Designing a minibinder for a Roizmanbacteria four helix bundle protein

A tyrosine near the end of the target chain offers a binder two things at once: a ring to lean on and a hydroxyl for hydrogen bonding. It belongs to a four helix bundle protein from Candidatus Roizmanbacteria, possibly shown here as a single domain. Every structure and binding effect below is computed, and none is measured.

The target sequence: MAVNIYKITSYERFKHDFNLKDQLRRSIVSISSNIAEGFGRKNNKEFVHFLRIARGSCSESITQIIIAEEIGYLSRKQRNDFEIELERLNNNIGKFITYLKKPKIINK

The starting binder, a 72-residue miniprotein: DSDEEMARFLRDELDRLEREVENSPRWGYFKRLIKRVRRILENGDIPEAAAYLLSVFVRYAVYQAQRRRRSQ

The binder presents its first and third helices to the target. Each step modifies the parent sequence, the best design so far. Changed residues are always the binder's, and the partners they touch are the target's.

We begin with E48K/L54P/R67W. E48 rests on F39, L54 nestles among I35, L89, N92 and I93, and R67 grazes Q78. Which way does predicted binding move? Sharply downward. The pose shifts, and although W67 finds K21, Y73 and L74, P54 keeps only I35 and L89. Proline, lacking a backbone hydrogen bond donor, probably disrupts the third helix.

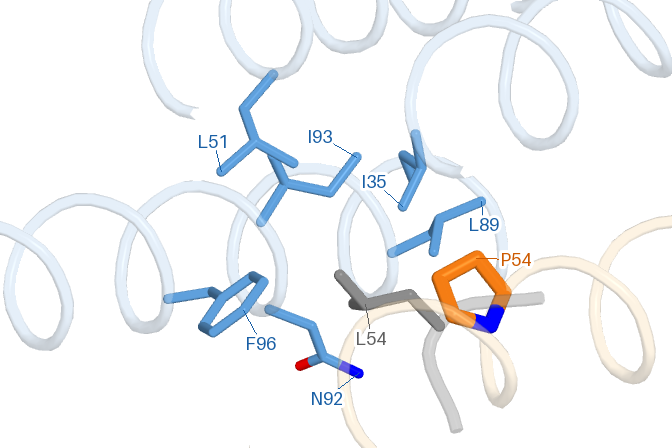
L54P near target I35, L89, N92 and I93, with the old side chain gray, the new one orange and target residues blue. Each close-up shows one of several predicted models, with close polar atoms joined by dashes; the text goes by what most predictions agree on, which may be fewer bonds.

In F9Y/E20K/A50K, F9 lies against N92 and K95, E20 pairs with R88, and A50 touches F96. Is the modelled binder stickier? No, far less sticky. No reliable pose emerges, so we can only suspect the lysines: one reverses a paired charge, and the other brings bulk and charge to an aromatic contact.

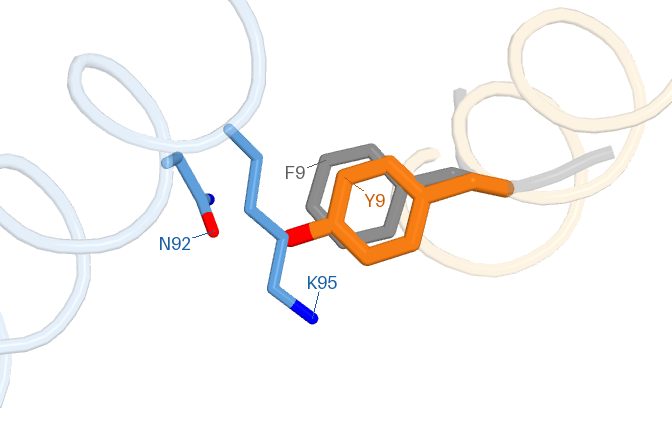
F9Y beside target N92 and K95, with the variant laid onto the earlier pose.

Consider M6L/I46Y/E48F, where M6 covers F96 and Y99, I46 meets Y99, and E48 meets F39. True or false: predicted binding changes very little. False; it deteriorates greatly. The model cannot place this binder with confidence, leaving no contacts to explain why.

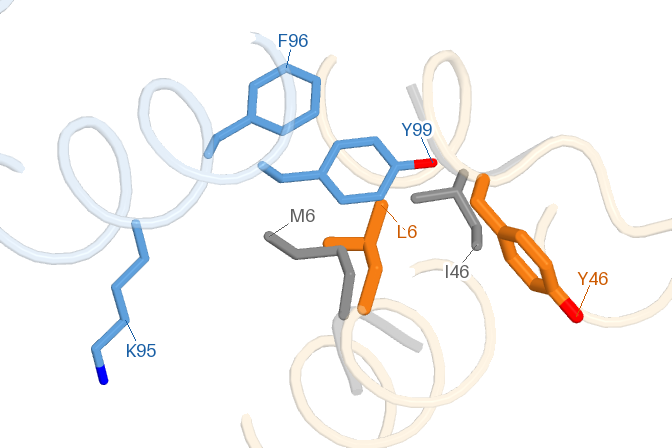
M6L and I46Y near target K95, F96 and Y99.

Now take F9Q/A61D/Q64M/A65I. F9 contacts N92 and K95, both alanines touch F82, and Q64 brushes D81 and E85. Does the binder attach better in the model? No, less well. I65 keeps F82, but Q9 and M64 hardly reach the target, and D61 sits near the like charge of E85. Repulsion and lost packing plausibly both contribute.

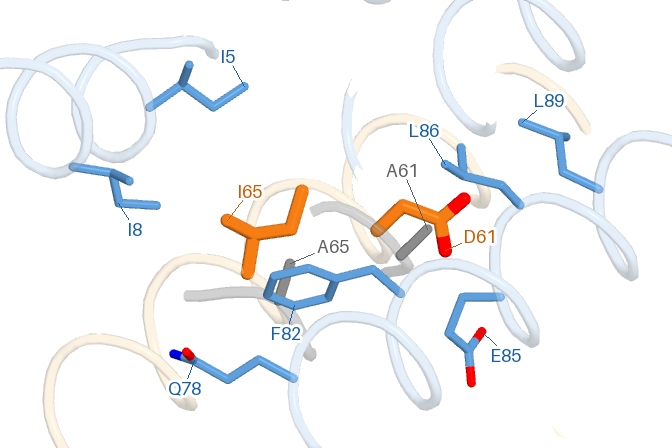
A65I and A61D near target F82, E85, L86 and L89.

I46V shortens a side chain that leans on Y99. True or false: this costs some predicted binding. False; binding is retained. Valine still reaches Y99, so the extra carbon seems dispensable. With no clear gain, the starting design remains the parent sequence.

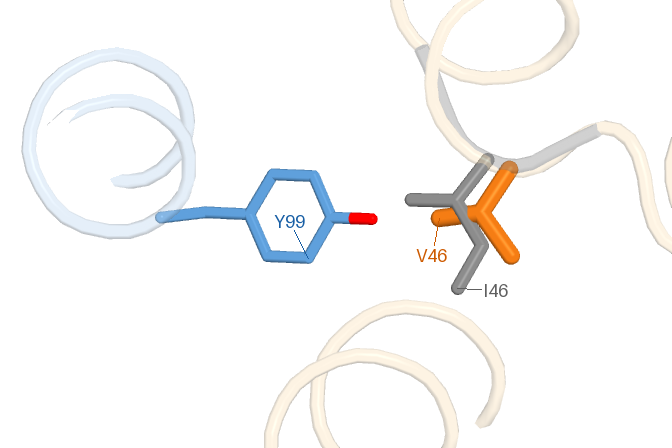
I46V beside target Y99.

Suppose the parent sequence acquires M6Q/E48K/A65T, altering contacts with F96 and Y99, with F39, and with F82, respectively. Where does predicted binding go? Steeply down. No trustworthy pose results, though polar glutamine and threonine may be poor partners for those aromatic rings.

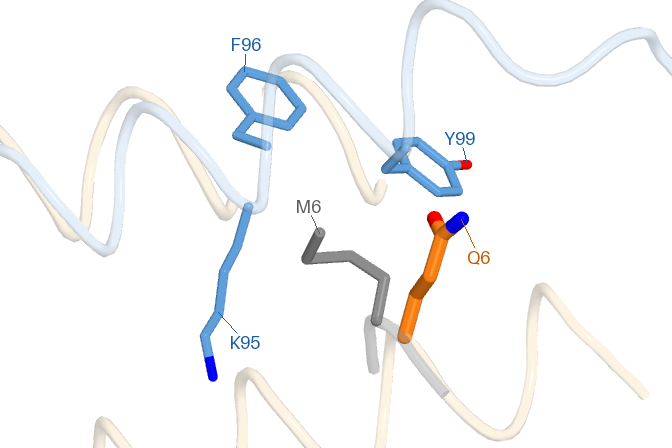
M6Q near target F96 and Y99, with the variant laid onto the earlier pose.

Q64R replaces the glutamine that skims D81 and E85. Should we expect a stickier binder? Yes, stickier. Arginine forms salt bridges with both acids, apparently outweighing its closeness to positive target R88, and binder V62 gains contact with F82. This single change earns the credit and enters the parent sequence.

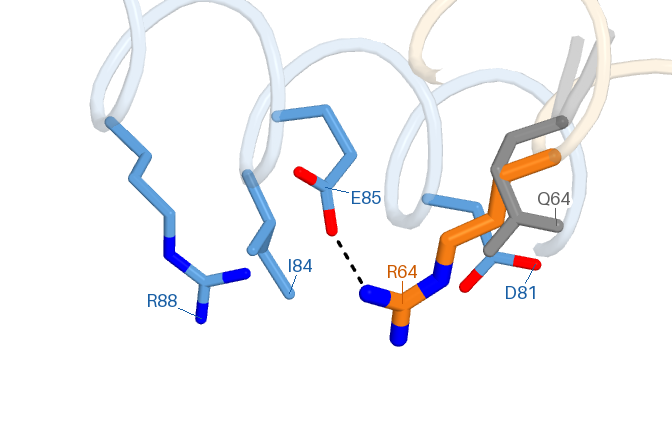
Q64R among target D81, E85 and R88.

Next comes F9Y/A51L/A61T/V62A. F9 rests on N92 and K95, A51 on F39, and A61 and V62 on F82. True or false: computed binding hardly changes. False; it falls a long way. Y9 adds a hydrogen bond to N92, and L51 spreads across I35, F39 and F47, but T61 and A62 are left with glancing contacts. Their looser fit, or crowding by L51, may be responsible.

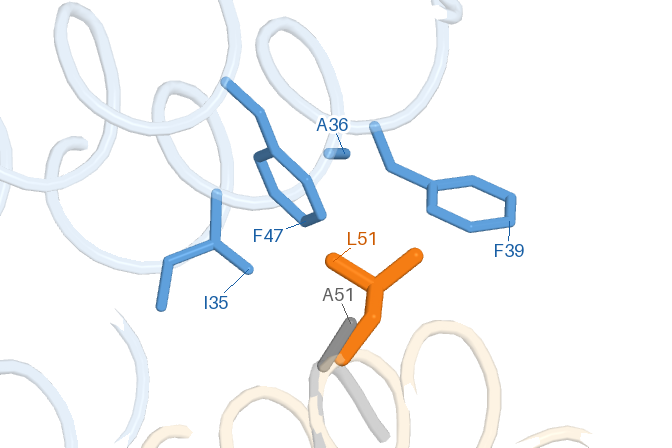
A51L against target I35, F39 and F47.

With I46N/R64E/A65L/R67Q, we alter I46 on Y99, R64 between D81 and E85, A65 on F82, and R67, which has no steady partner. Is attachment predicted to improve? No, it is much poorer. N46 hydrogen bonds to Y99 and L65 adds L24, but E64 trades both salt bridges for contact with F82. Binder E20 also loses R88, so the missing charge pairs may matter in this setting.

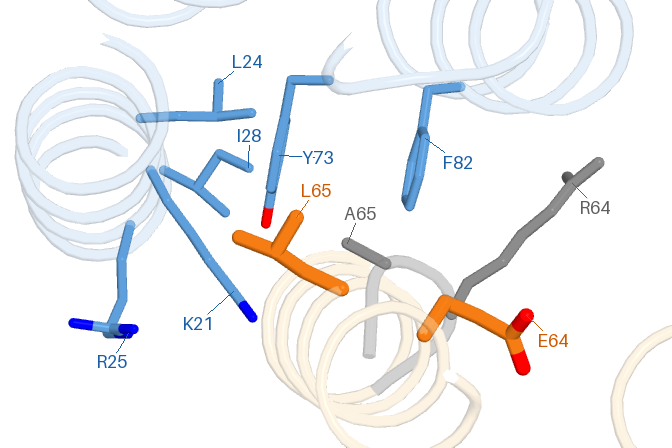
A65L and R64E near target L24, I28 and F82, with the old binder laid onto the new pose.

In P47R/V58A/A61I/A65L, P47 just skirts F39, F47, F96 and Y99, V58 touches I31 and L89, and the alanines touch F82. True or false: the binder is expected to lose binding. False; it gains. R47 lies along F39, K42 and F47 and hydrogen bonds to N44, while A58 keeps I31. I61 reaches I28, F82, E85, L86 and L89, and L65 spans L24 and F82. Fuller coverage of this largely nonpolar surface is a likely reason, though no one change is isolated. All four carry forward.

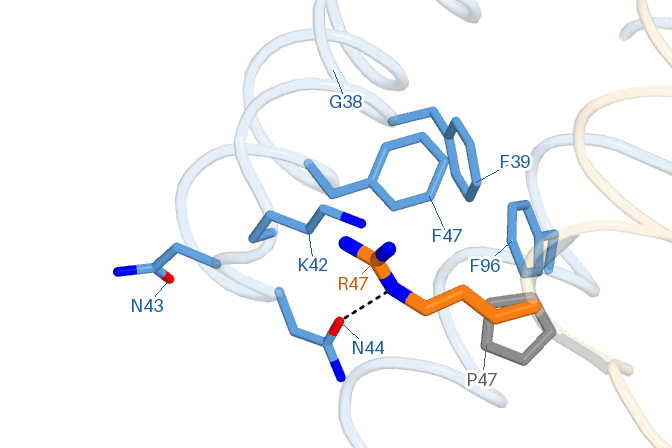
P47R near target F39, K42, N44 and F47.

What about A51S/F57I/I61M? A51 touches F39, F57 covers E85, R88 and L89, and I61 occupies its patch around L86. Which direction does predicted binding take? Probably neither; it stays flat. S51 keeps F39, I57 keeps only L89, and M61 holds everything except I28. Enough packing seems to survive, and the parent sequence stands.

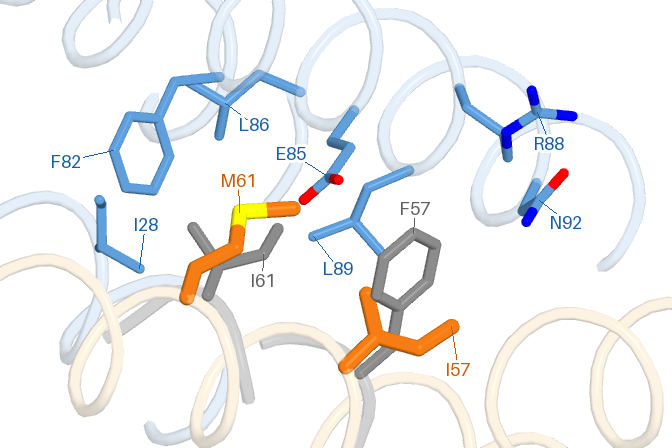
I61M and F57I near target I28, F82, E85, R88 and L89.

For D3N/E20Q/I46V/A58V, D3 hydrogen bonds to Y99, E20 sits near like-charged E85, I46 leans on Y99, and A58 on I31. Is the model any stickier? No, about equally sticky. N3 and V46 keep Y99, Q20 hydrogen bonds to E85, and V58 adds I28, S32 and L89. Binder L54 loses L89, however, so gains and losses may cancel. These changes are left behind.

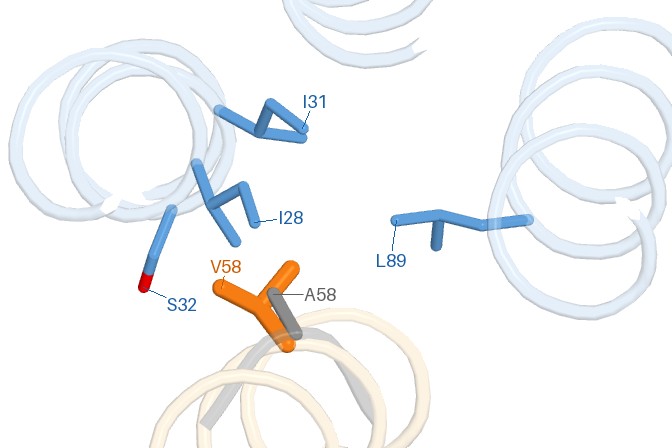
A58V among target I28, I31, S32 and L89.

Turn to I46M/E48I/A51I, with I46 on Y99 and the other two on F39. True or false: predicted binding barely moves. False; it deteriorates. M46 and I48 keep their partners, and I51 adds I35, F47 and F96, but binder L54 loses F96. Bulk at position 51 may displace useful packing.

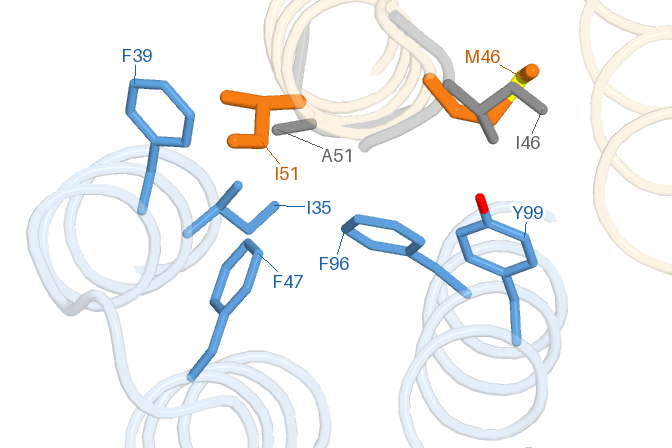
A51I and I46M near target I35, F39, F47, F96 and Y99.

In E13W/A50V/L65V/Q72F, E13 pairs with R88 and hydrogen bonds to N92, A50 touches F96, L65 touches L24 and F82, and Q72 has no steady partner. Does the modelled binder attach better? No, far less well. The valines keep their partners and F72 finds none, while W13 merely rests on N92. Losing both polar bonds probably hurts, as may binder L54 slipping from L89 and F96.

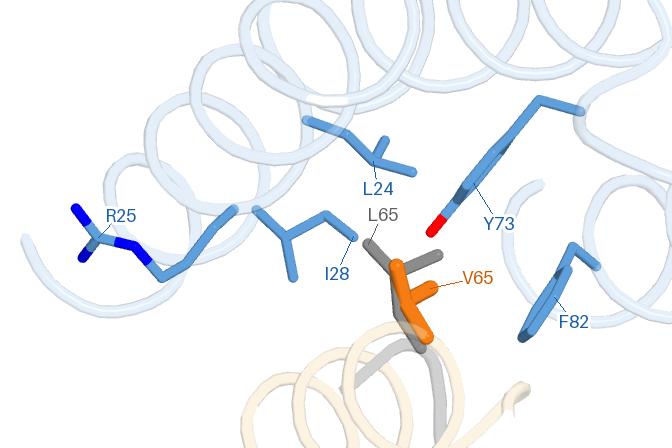
L65V near target L24, I28 and F82.

Now consider V62L/R64E/R69L. V62 touches I28 and V29, R64 by now only lies against F82, and R69 has no lasting contact. True or false: these changes cost predicted binding. False; the binder gains. L62 meets R25 and I28, E64 keeps F82, and L69 settles on K21, Y73 and L74, with a backbone hydrogen bond to K21. The extended packing probably helps, and this time R64E has no salt bridges to break. All three join the parent sequence.

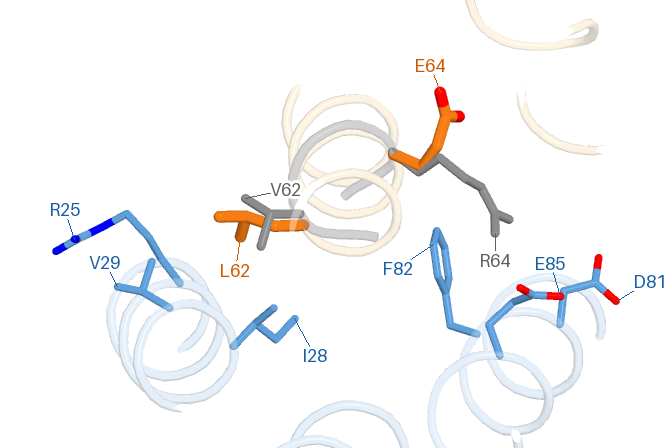
V62L and R64E near target R25, I28, V29 and F82.

Take D1I/E48I/A51L, where D1 has no regular partner and E48 and A51 touch F39. Where does computed binding head? Downward. I1 reaches K95, T98 and Y99, I48 keeps F39, and L51 adds I35, but binder L54 loses L89 and F96, and binder A58 loses I31. Again, a large residue at 51 may unsettle its neighbors.

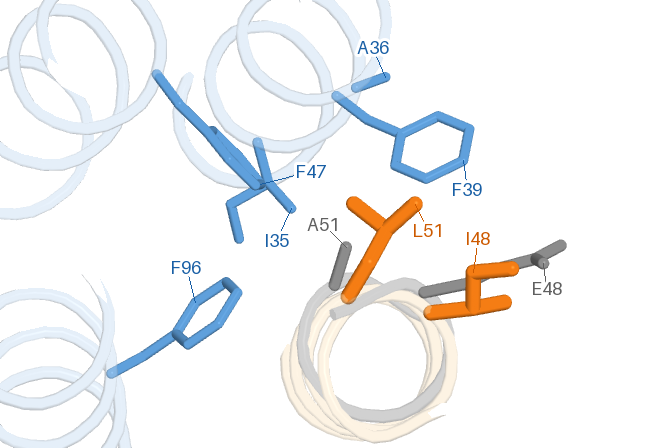
A51L and E48I near target I35, F39 and F47.

The best design therefore carries P47R/V58A/A61I/V62L/Q64E/A65L/R69L. Its modelled interface is confident, and it is predicted to bind far better than the start.

Its sequence: DSDEEMARFLRDELDRLEREVENSPRWGYFKRLIKRVRRILENGDIREAAAYLLSVFARYILYELQRRLRSQ

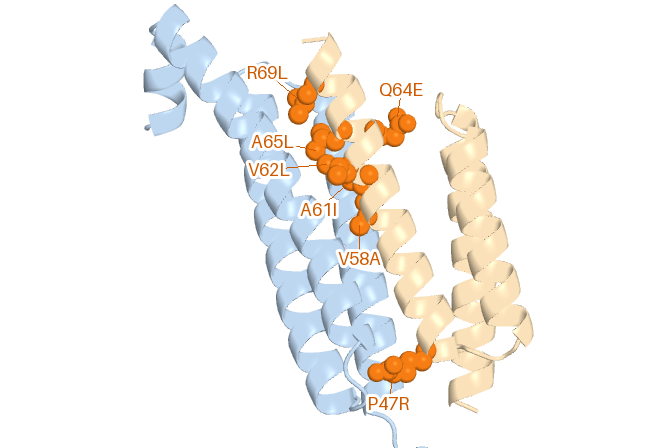
The final complex, with the target pale blue, the binder pale orange and side chains that differ from the start as orange spheres.

What does this target want? The predictions favor a long nonpolar stripe on the binder's third helix: leucine at 54 against target L89, I93 and F96, isoleucine or methionine at 61 against L86 and L89, and leucines at 62, 65 and 69 covering I28, L24, F82, Y73 and L74. Alanine or valine suits 58, and isoleucine or valine suits 46. Arginine at 47 supplies hydrogen bonds around target N44, whereas arginine at 64 seems useful only while it reaches D81 and E85. On the first helix, the predictions favor keeping M6 against target F96 and Y99, F9 against N92 and K95, and E13 paired with R88.

They also favor small side chains at binder positions 50 and 51, and argue against proline at 54 or an acid at 61. Every variant replacing binder E48 fares worse, though that change never comes alone. Most of these preferences are inferred from grouped changes, and extra contacts at one position are no guarantee of better predicted binding when its neighbors lose theirs.